The target is dephospho-CoA kinase from Chlamydia pneumoniae: MLKLLKVSITGDLSSGKTEACQVFQELGAYVVSADEISHSFLIPHTRIGRRVIDLLGSDVVVDGAFDAQAIAAKVFYNSVLLQGLEAILHPEVCRIIEEQYHQSIQDGNYPLFVAEVPLLYEIHYAKWFDSVILVMANEDIRRERFMKKTGRSSEDFDQRCSRFLNVEEKLAQADVVVENNGTKKELHQKIEEYFYALKGAL

The starting binder is a nanobody, numbered sequentially along its chain: EVQLVESGGGLVQPGGSLRLSCAASDYLKGYSTKGWYRQAPGKGREFVAAISSVGITHYADSVKGRFTISRDNSKNTVYLQMNSLRAEDTAVYYCAAFDFYYDALSYWGQGTQVTVSS

Co-folded model of the target and the binder:
């Protein structure tokens, strides 16, 4: 059984990580998302959901569902609560990512395993991967993308970004850097080039 | 932009079956956990079932063994197979997707009526 190459895609808020992952998926890679996996645990009546309620309070549940805005309001202006939420979710997310890797091998014939991990360096998870792609975009572009997508303020963008390590620290550690300041077509071409370079190295 | 569109509701006898569908716009393709919630007349909305992009499923205790959630990523569609329906399953069923943390966005469909009546 040949080892399947493990690639992580990381980057700061609104850099285009998810679009990059979609390109890899279209090219045939087995793709998972850390944030999506963590979101799947946010169900009030589950074991993980109850732990989140114990941490954040019952007012984050509205009409039987976790309220995304209520959670964000509590955690992004209180680093202790954000760290507590991450401590509940991250161990489970990493376990699922690793289980999904084994599933990709059992399913067979995938050229690559790709995981979107926004906090890759912040949670010290980079060493599990064979290669790390850092997706970058200018801060003014990322800020505009965030504000347009969410309707949130520029101040909200700044508070969310404070969780991420300085980009210089990430540049020193990343294996590949992809700049995403332009069009989706430009991003697609860059990801496609890296996909075939990685596939050729197998 | 972002849309979740439910279909498949209707009138059914107790013990009958229905299959609900939730079609999602391309923005939500493949990466968001999707779920079903329901609201009976005069009651709060309650969780029914959810499925992650990697196929992890969750069910409310009241529907375990009777309902099955599934997804078809090629069609960006989530299904709820409801078997052994009971009068208490009568509700408007909503498809939902959530982006917690950074974007903090919630997406809800318009709902589809399920009525279980003899």

All structures here are computed, and every statement about binding comes from a prediction rather than a measurement.

What does S32K do to the starting design, whose Ser32 in CDR1 only grazes the target's Glu36?

Computed binding goes down sharply, and no reliable pose emerges. Lysine could in principle pair with glutamate, but may be too long to fit here. The starting design remains the template, the best design so far and the basis for the next round.

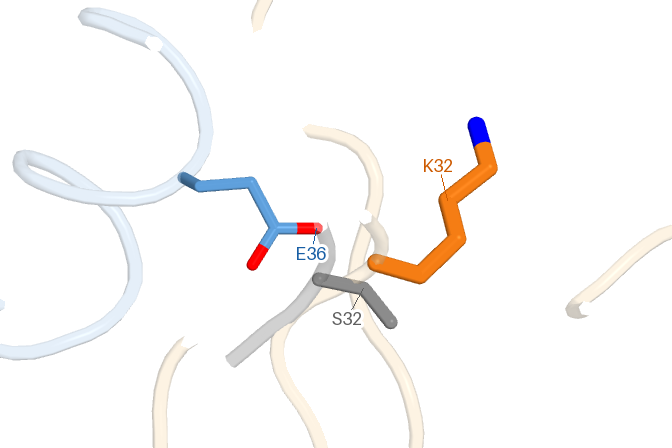
S32K beside target Glu36, with the old side chain gray, the new one orange and the target blue. Here and below, any dashes link polar atoms that lie close in one sampled model; the discussion ignores those that don't recur across predictions.

Binder Val54 in CDR2 rests against target Val32 and Gln100, while Ser106 in CDR3 brushes target Ala68. How does V54A/S106F fare?

It scores far below the template and cannot be placed with confidence. Lost packing at 54 or added bulk at 106 could be responsible.

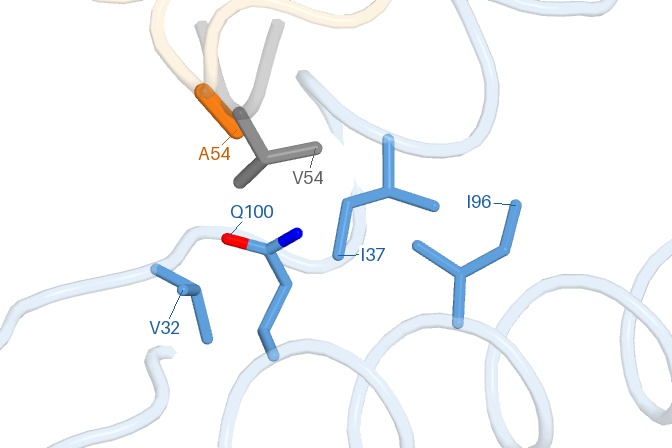
V54A with target Val32, Ile37, Ile96 and Gln100.

Binder Phe100 lies among target His39, Leu42, Phe66, Ala68 and Ile71, with a backbone hydrogen bond to His39. What happens when it changes along with the lightly engaged Ser106, in F100Y/S106R?

The pair is expected to hurt badly, and the pose becomes uncertain. A hydroxyl may suit this largely nonpolar patch poorly, though the arginine could equally be the cause.

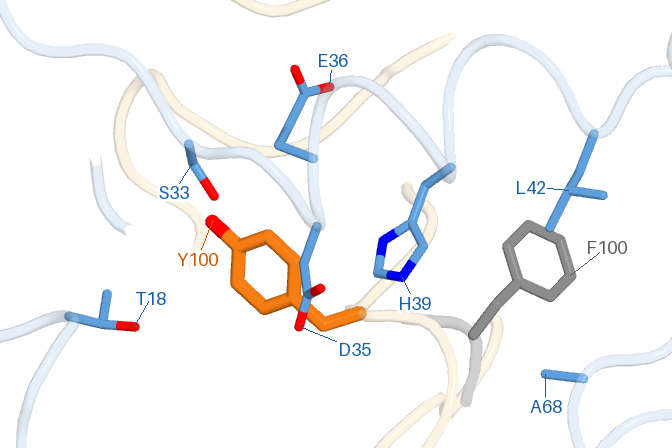
F100Y laid onto the earlier pose, near target His39, Leu42 and Ala68.

Binder Asp103 forms a salt bridge with target Lys149, whereas binder Ser32, Ser52 and Asp99 only skim the surface. What follows from S32V/S52G/D99N/D103R?

Computed binding goes far down, with no dependable pose. Putting a positive charge beside Lys149 is a plausible cause, but its effect is not isolated.

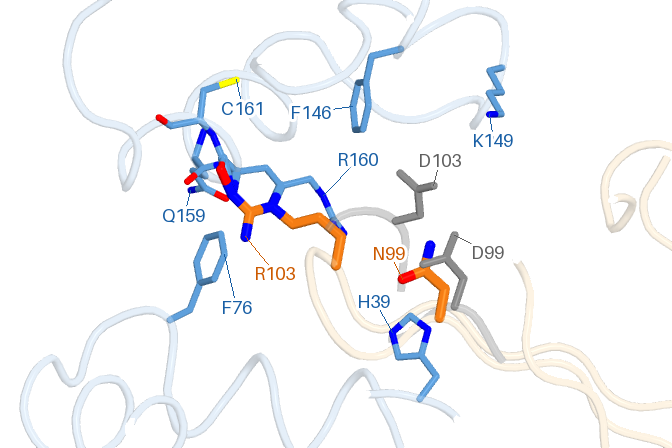
D103R and D99N with target His39, Lys149 and Arg160.

What about D99E alone, given that binder Asp99 makes only glancing contact with target His39 and Ala68?

Computed binding goes up, and this becomes the template. Glu99 forms a salt bridge with target Lys149, probably because the extra methylene lets its charge reach farther. Binder Leu105 also gains contact with that lysine.

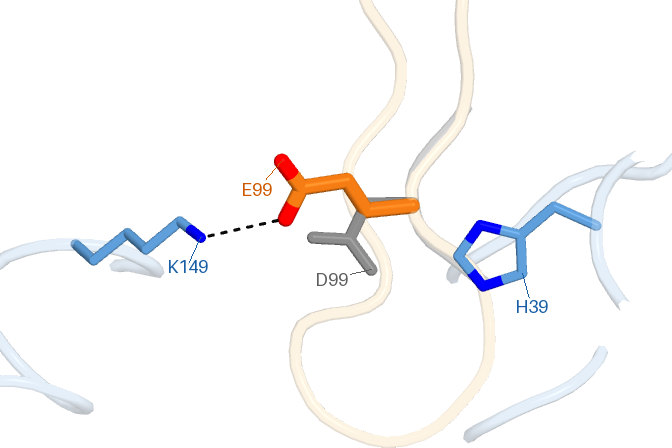
D99E with target His39 and Lys149.

Binder Ala104 sits against target Ala68, and its backbone hydrogen-bonds to target Arg152. Is A104P expected to help or hurt?

It is expected to hurt greatly, leaving no trustworthy pose. Proline restricts the backbone and lacks an amide hydrogen, so it may distort CDR3.

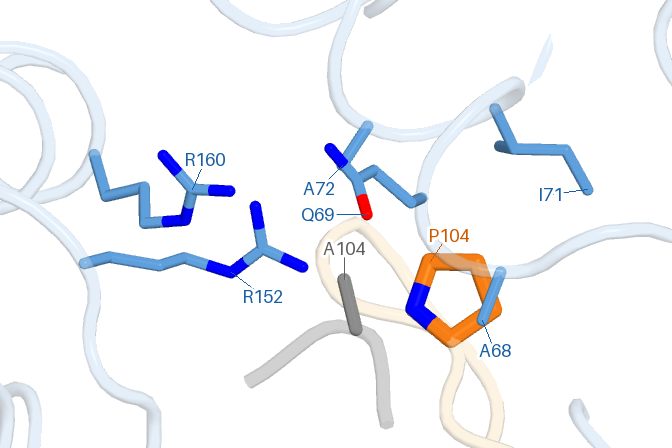
A104P laid onto the earlier pose, near target Ala68, Gln69 and Arg152.

Binder Tyr102 contacts target Leu13, Phe76, Arg160 and Phe164, and binder Leu105 meets target Lys149 and Thr150. How does Y102F/L105I compare with the template?

It scores far below. Both replacements are conservative, and without a settled pose the contacts do not explain the drop.

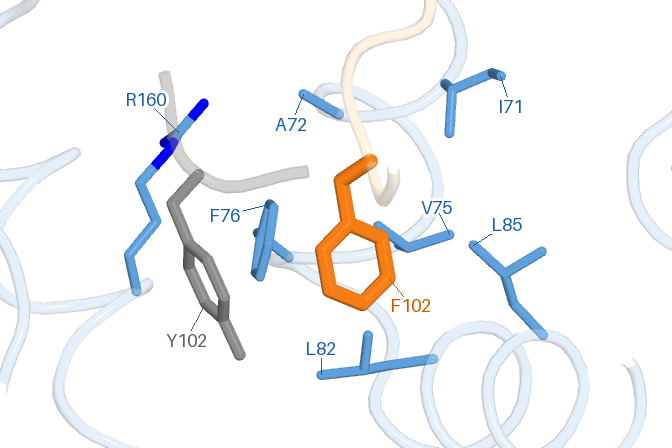
Y102F laid onto the earlier pose, near target Phe76, Leu85 and Arg160.

Binder Tyr101 lies against target His39, Leu85 and Leu89, while binder Val54, Tyr102 and Asp103 hold the contacts already described. What does V54Y/Y101F/Y102V/D103S do?

Computed binding goes down steeply, and the binder's placement is unclear. Losing the aromatic ring at 102 or the charge at 103 may contribute.

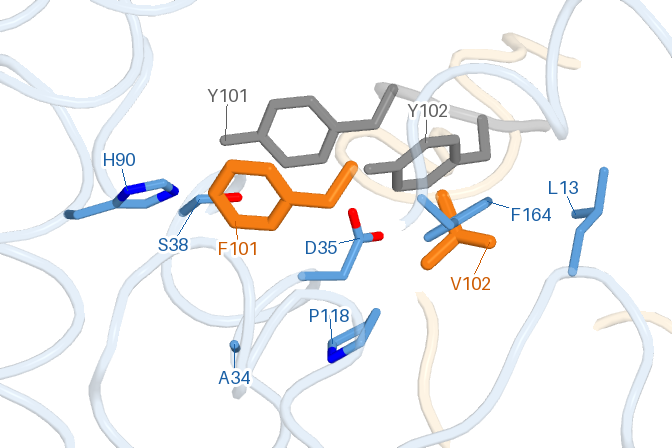
Y101F and Y102V with target Leu13, Asp35, Ser38 and Phe164.

Binder Tyr31 contacts target Cys21, Gln22, Gln25 and Val31, and binder Ser52 grazes target Glu36 and Ser40. What if they change together with the rings facing target His39 and Phe76, in Y31R/S52A/F100L/Y102E?

The variant scores far above the template and takes its place. The pose shifts, and binder Glu102 forms a salt bridge with target Lys149 while still touching Leu13. Binder Leu100 keeps the backbone bond to His39 and fits against target Ala68, Ile71 and Ala72. Binder Ala52 and Arg31 both meet target Glu36, although the arginine also lies near the like-charged Lys149. The new charge pair may help, but no single replacement can take the credit.

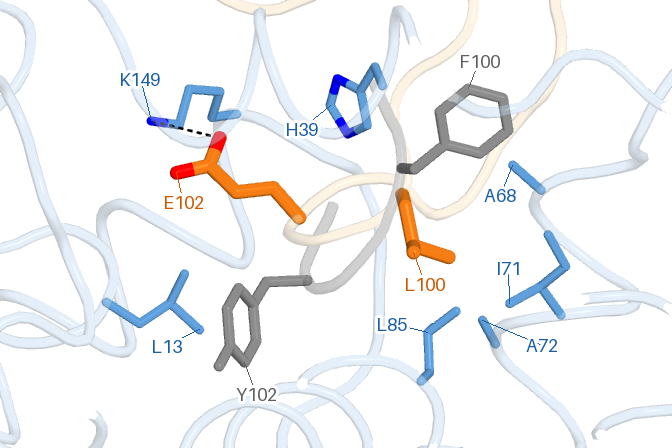
Y102E and F100L with target Leu13, His39, Ile71 and Lys149.

Binder His58 now hydrogen-bonds to target Ser40, and Tyr101 to target Ser38. Binder Arg31 adjoins target Lys149, and Leu105 is scarcely engaged. Where does R31H/H58L/Y101N/L105W land?

It scores far below the template. Binder Leu58 retains only target Ile43, and Asn101 bonds to target Asp35 and Arg160 but gives up Ser38, His39 and Arg163. Binder His31 touches target Thr18 and Glu36, while Trp105 adds little. The losses at 58 and 101 probably outweigh the gains.

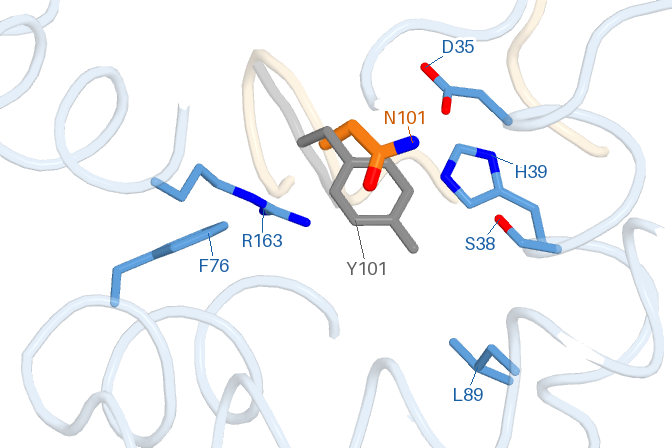
Y101N with target Asp35, Ser38, His39 and Arg163.

In the shifted pose, binder Val54 leans on target Tyr30 and Gln100. What is the effect of V54T?

Computed binding goes down heavily, with no convincing pose. Threonine is close to valine in shape, so the added polarity may be what disturbs this part of CDR2.

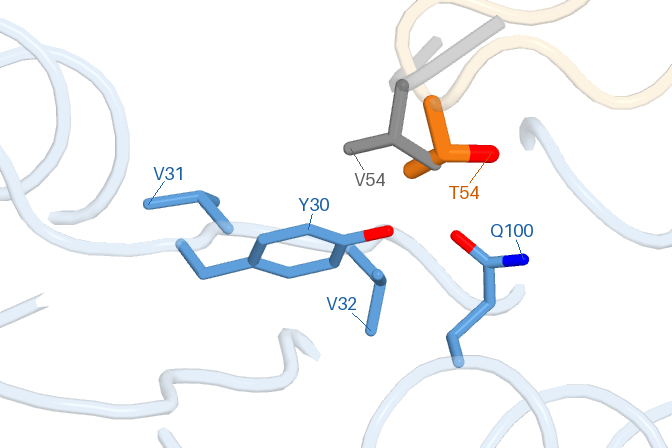
V54T with target Tyr30, Val31, Val32 and Gln100.

Binder Tyr27 hydrogen-bonds to the backbone of target Lys149. Binder Phe98 nestles among target His39, Leu42, Phe66 and Ala68, its backbone bonded to His39. What comes of Y27L/F98P?

These replacements are expected to hurt considerably. Leu27 has no lasting contact and Pro98 merely brushes His39, suggesting that the binder loses its hold in both places.

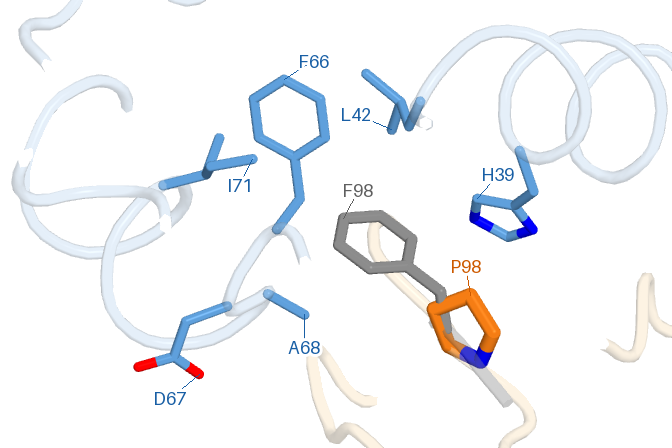
F98P with target His39, Leu42, Phe66 and Ala68.

Binder His58 covers target Ser40, Phe41 and Ile43, and Val54 still meets target Tyr30 and Gln100. How does V54R/H58W score?

It scores far below the template and has no well-defined pose. Either larger side chain could crowd CDR2 against the target.

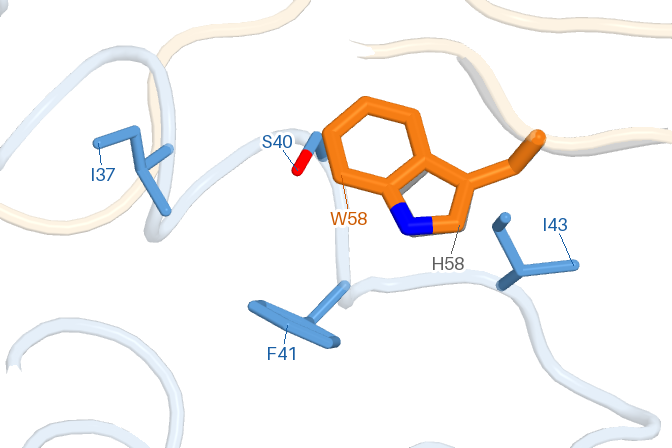
H58W laid onto the earlier pose, near target Ile37, Ser40, Phe41 and Ile43.

Binder Ala104 shares a backbone-to-backbone hydrogen bond with target Gln69. What does A104G do?

Computed binding stays about level, and the template keeps alanine. Glycine preserves the bond, which suggests that the methyl group matters little.

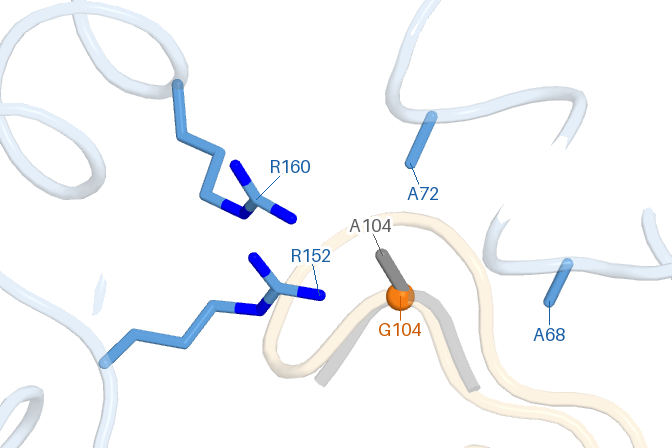
A104G with target Ala68, Ala72, Arg152 and Arg160.

Binder Thr33 and Glu99 both touch target His39, while binder Ala104 and Ser106 bond to the target backbone at Gln69 and Ala68, respectively. What is expected of T33Y/E99Y/A104F/S106E?

It is expected to hurt severely, and no clear pose is found. Every replacement adds bulk at a contact, so crowding is a reasonable guess.

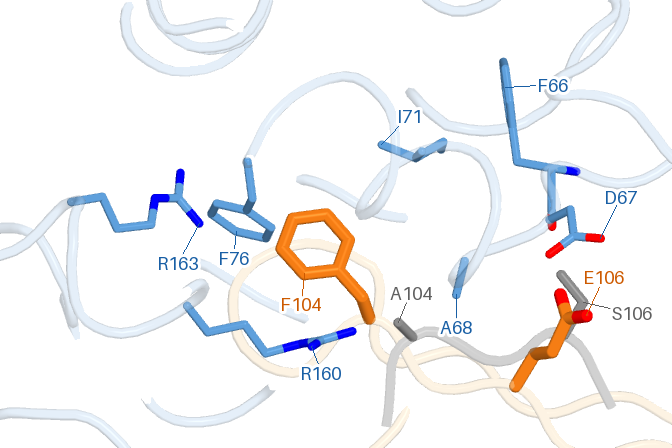
A104F and S106E with target Phe66, Asp67, Ala68 and Phe76.

Binder Ser53 hydrogen-bonds to target Glu36, and Ser106 to the backbone of target Ala68. How does S53G/S106T turn out?

It scores above the template and is carried forward. Thr106 keeps its bond, while Gly53 makes no steady contact and binder Val54 loses its packing. Elsewhere, binder Thr33 gains a hydrogen bond to target His39, and Asp103 a salt bridge with target Arg152. The loops may settle more favorably, through either replacement or both.

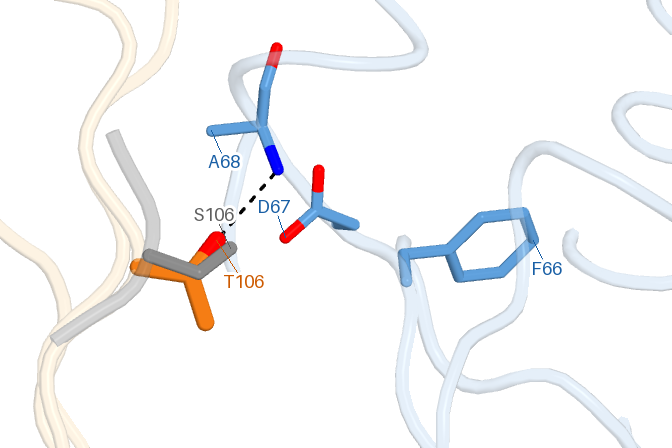
S106T with target Phe66, Asp67 and Ala68.

Binder Phe98, Leu100 and Tyr101 all press on target His39, and Ser32 lightly touches target Glu36. What does S32E/F98L/L100R/Y101T bring?

Computed binding goes down a long way, with no credible pose. Removing aromatic rings and placing a charge by the target's nonpolar Ile71 may disrupt CDR3 packing.

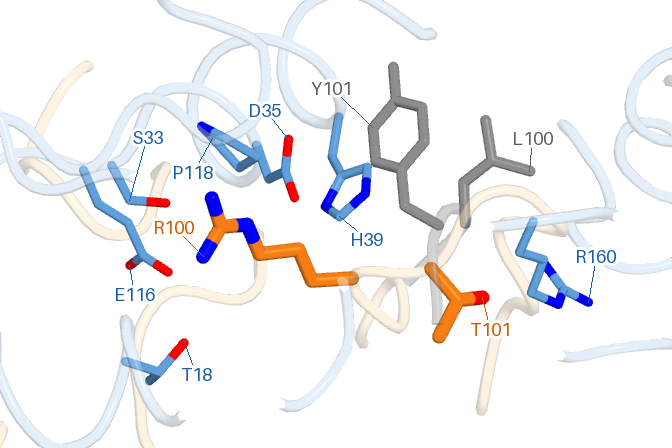
L100R and Y101T laid onto the earlier pose, near target Asp35, His39 and Arg160.

The best design overall carries Y31R/S52A/S53G/D99E/F100L/Y102E/S106T and scores far above the start, with a confidently predicted interface: EVQLVESGGGLVQPGGSLRLSCAASDYLKGRSTKGWYRQAPGKGREFVAAIAGVGITHYADSVKGRFTISRDNSKNTVYLQMNSLRAEDTAVYYCAAFELYEDALTYWGQGTQVTVSS

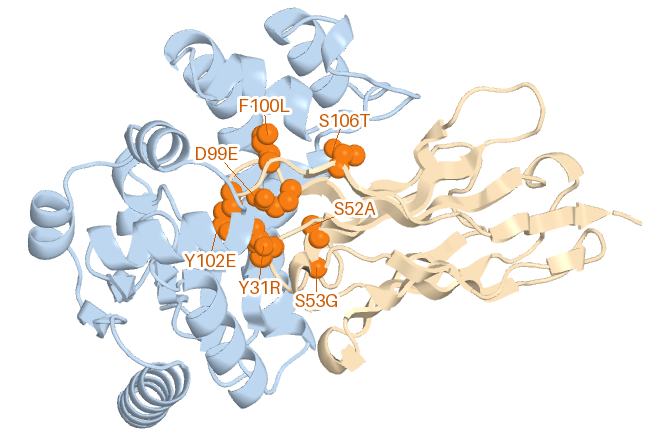
The final complex, with the target pale blue, the binder pale orange and side chains that differ from the start as orange spheres.

Against this target, the predictions favor a CDR3 that packs around target His39 and the neighboring Leu42, Phe66, Ala68 and Ile71. The binder does this with an aromatic ring at 98, leucine at 100 and tyrosine at 101. They also favor acidic side chains facing target Lys149 and Arg152, supplied in the final pose by binder Glu102 and Asp103. Glutamate at 99 is the only replacement shown to raise computed binding by itself, although it ends up against His39.

Around this core, the favored binder has hydrogen-bonding side chains at Tyr27, Thr33, His58 and Thr106, and small ones at 52, 53 and 104. The clearest things to avoid are lysine at 32, proline at 104 and threonine at 54, even though Val54 finishes without a steady target contact. Combined replacements suggest, less firmly, avoiding positive charge at 100 or 103, the loss of rings at 98 and 101, and bulky side chains at 104 and 106.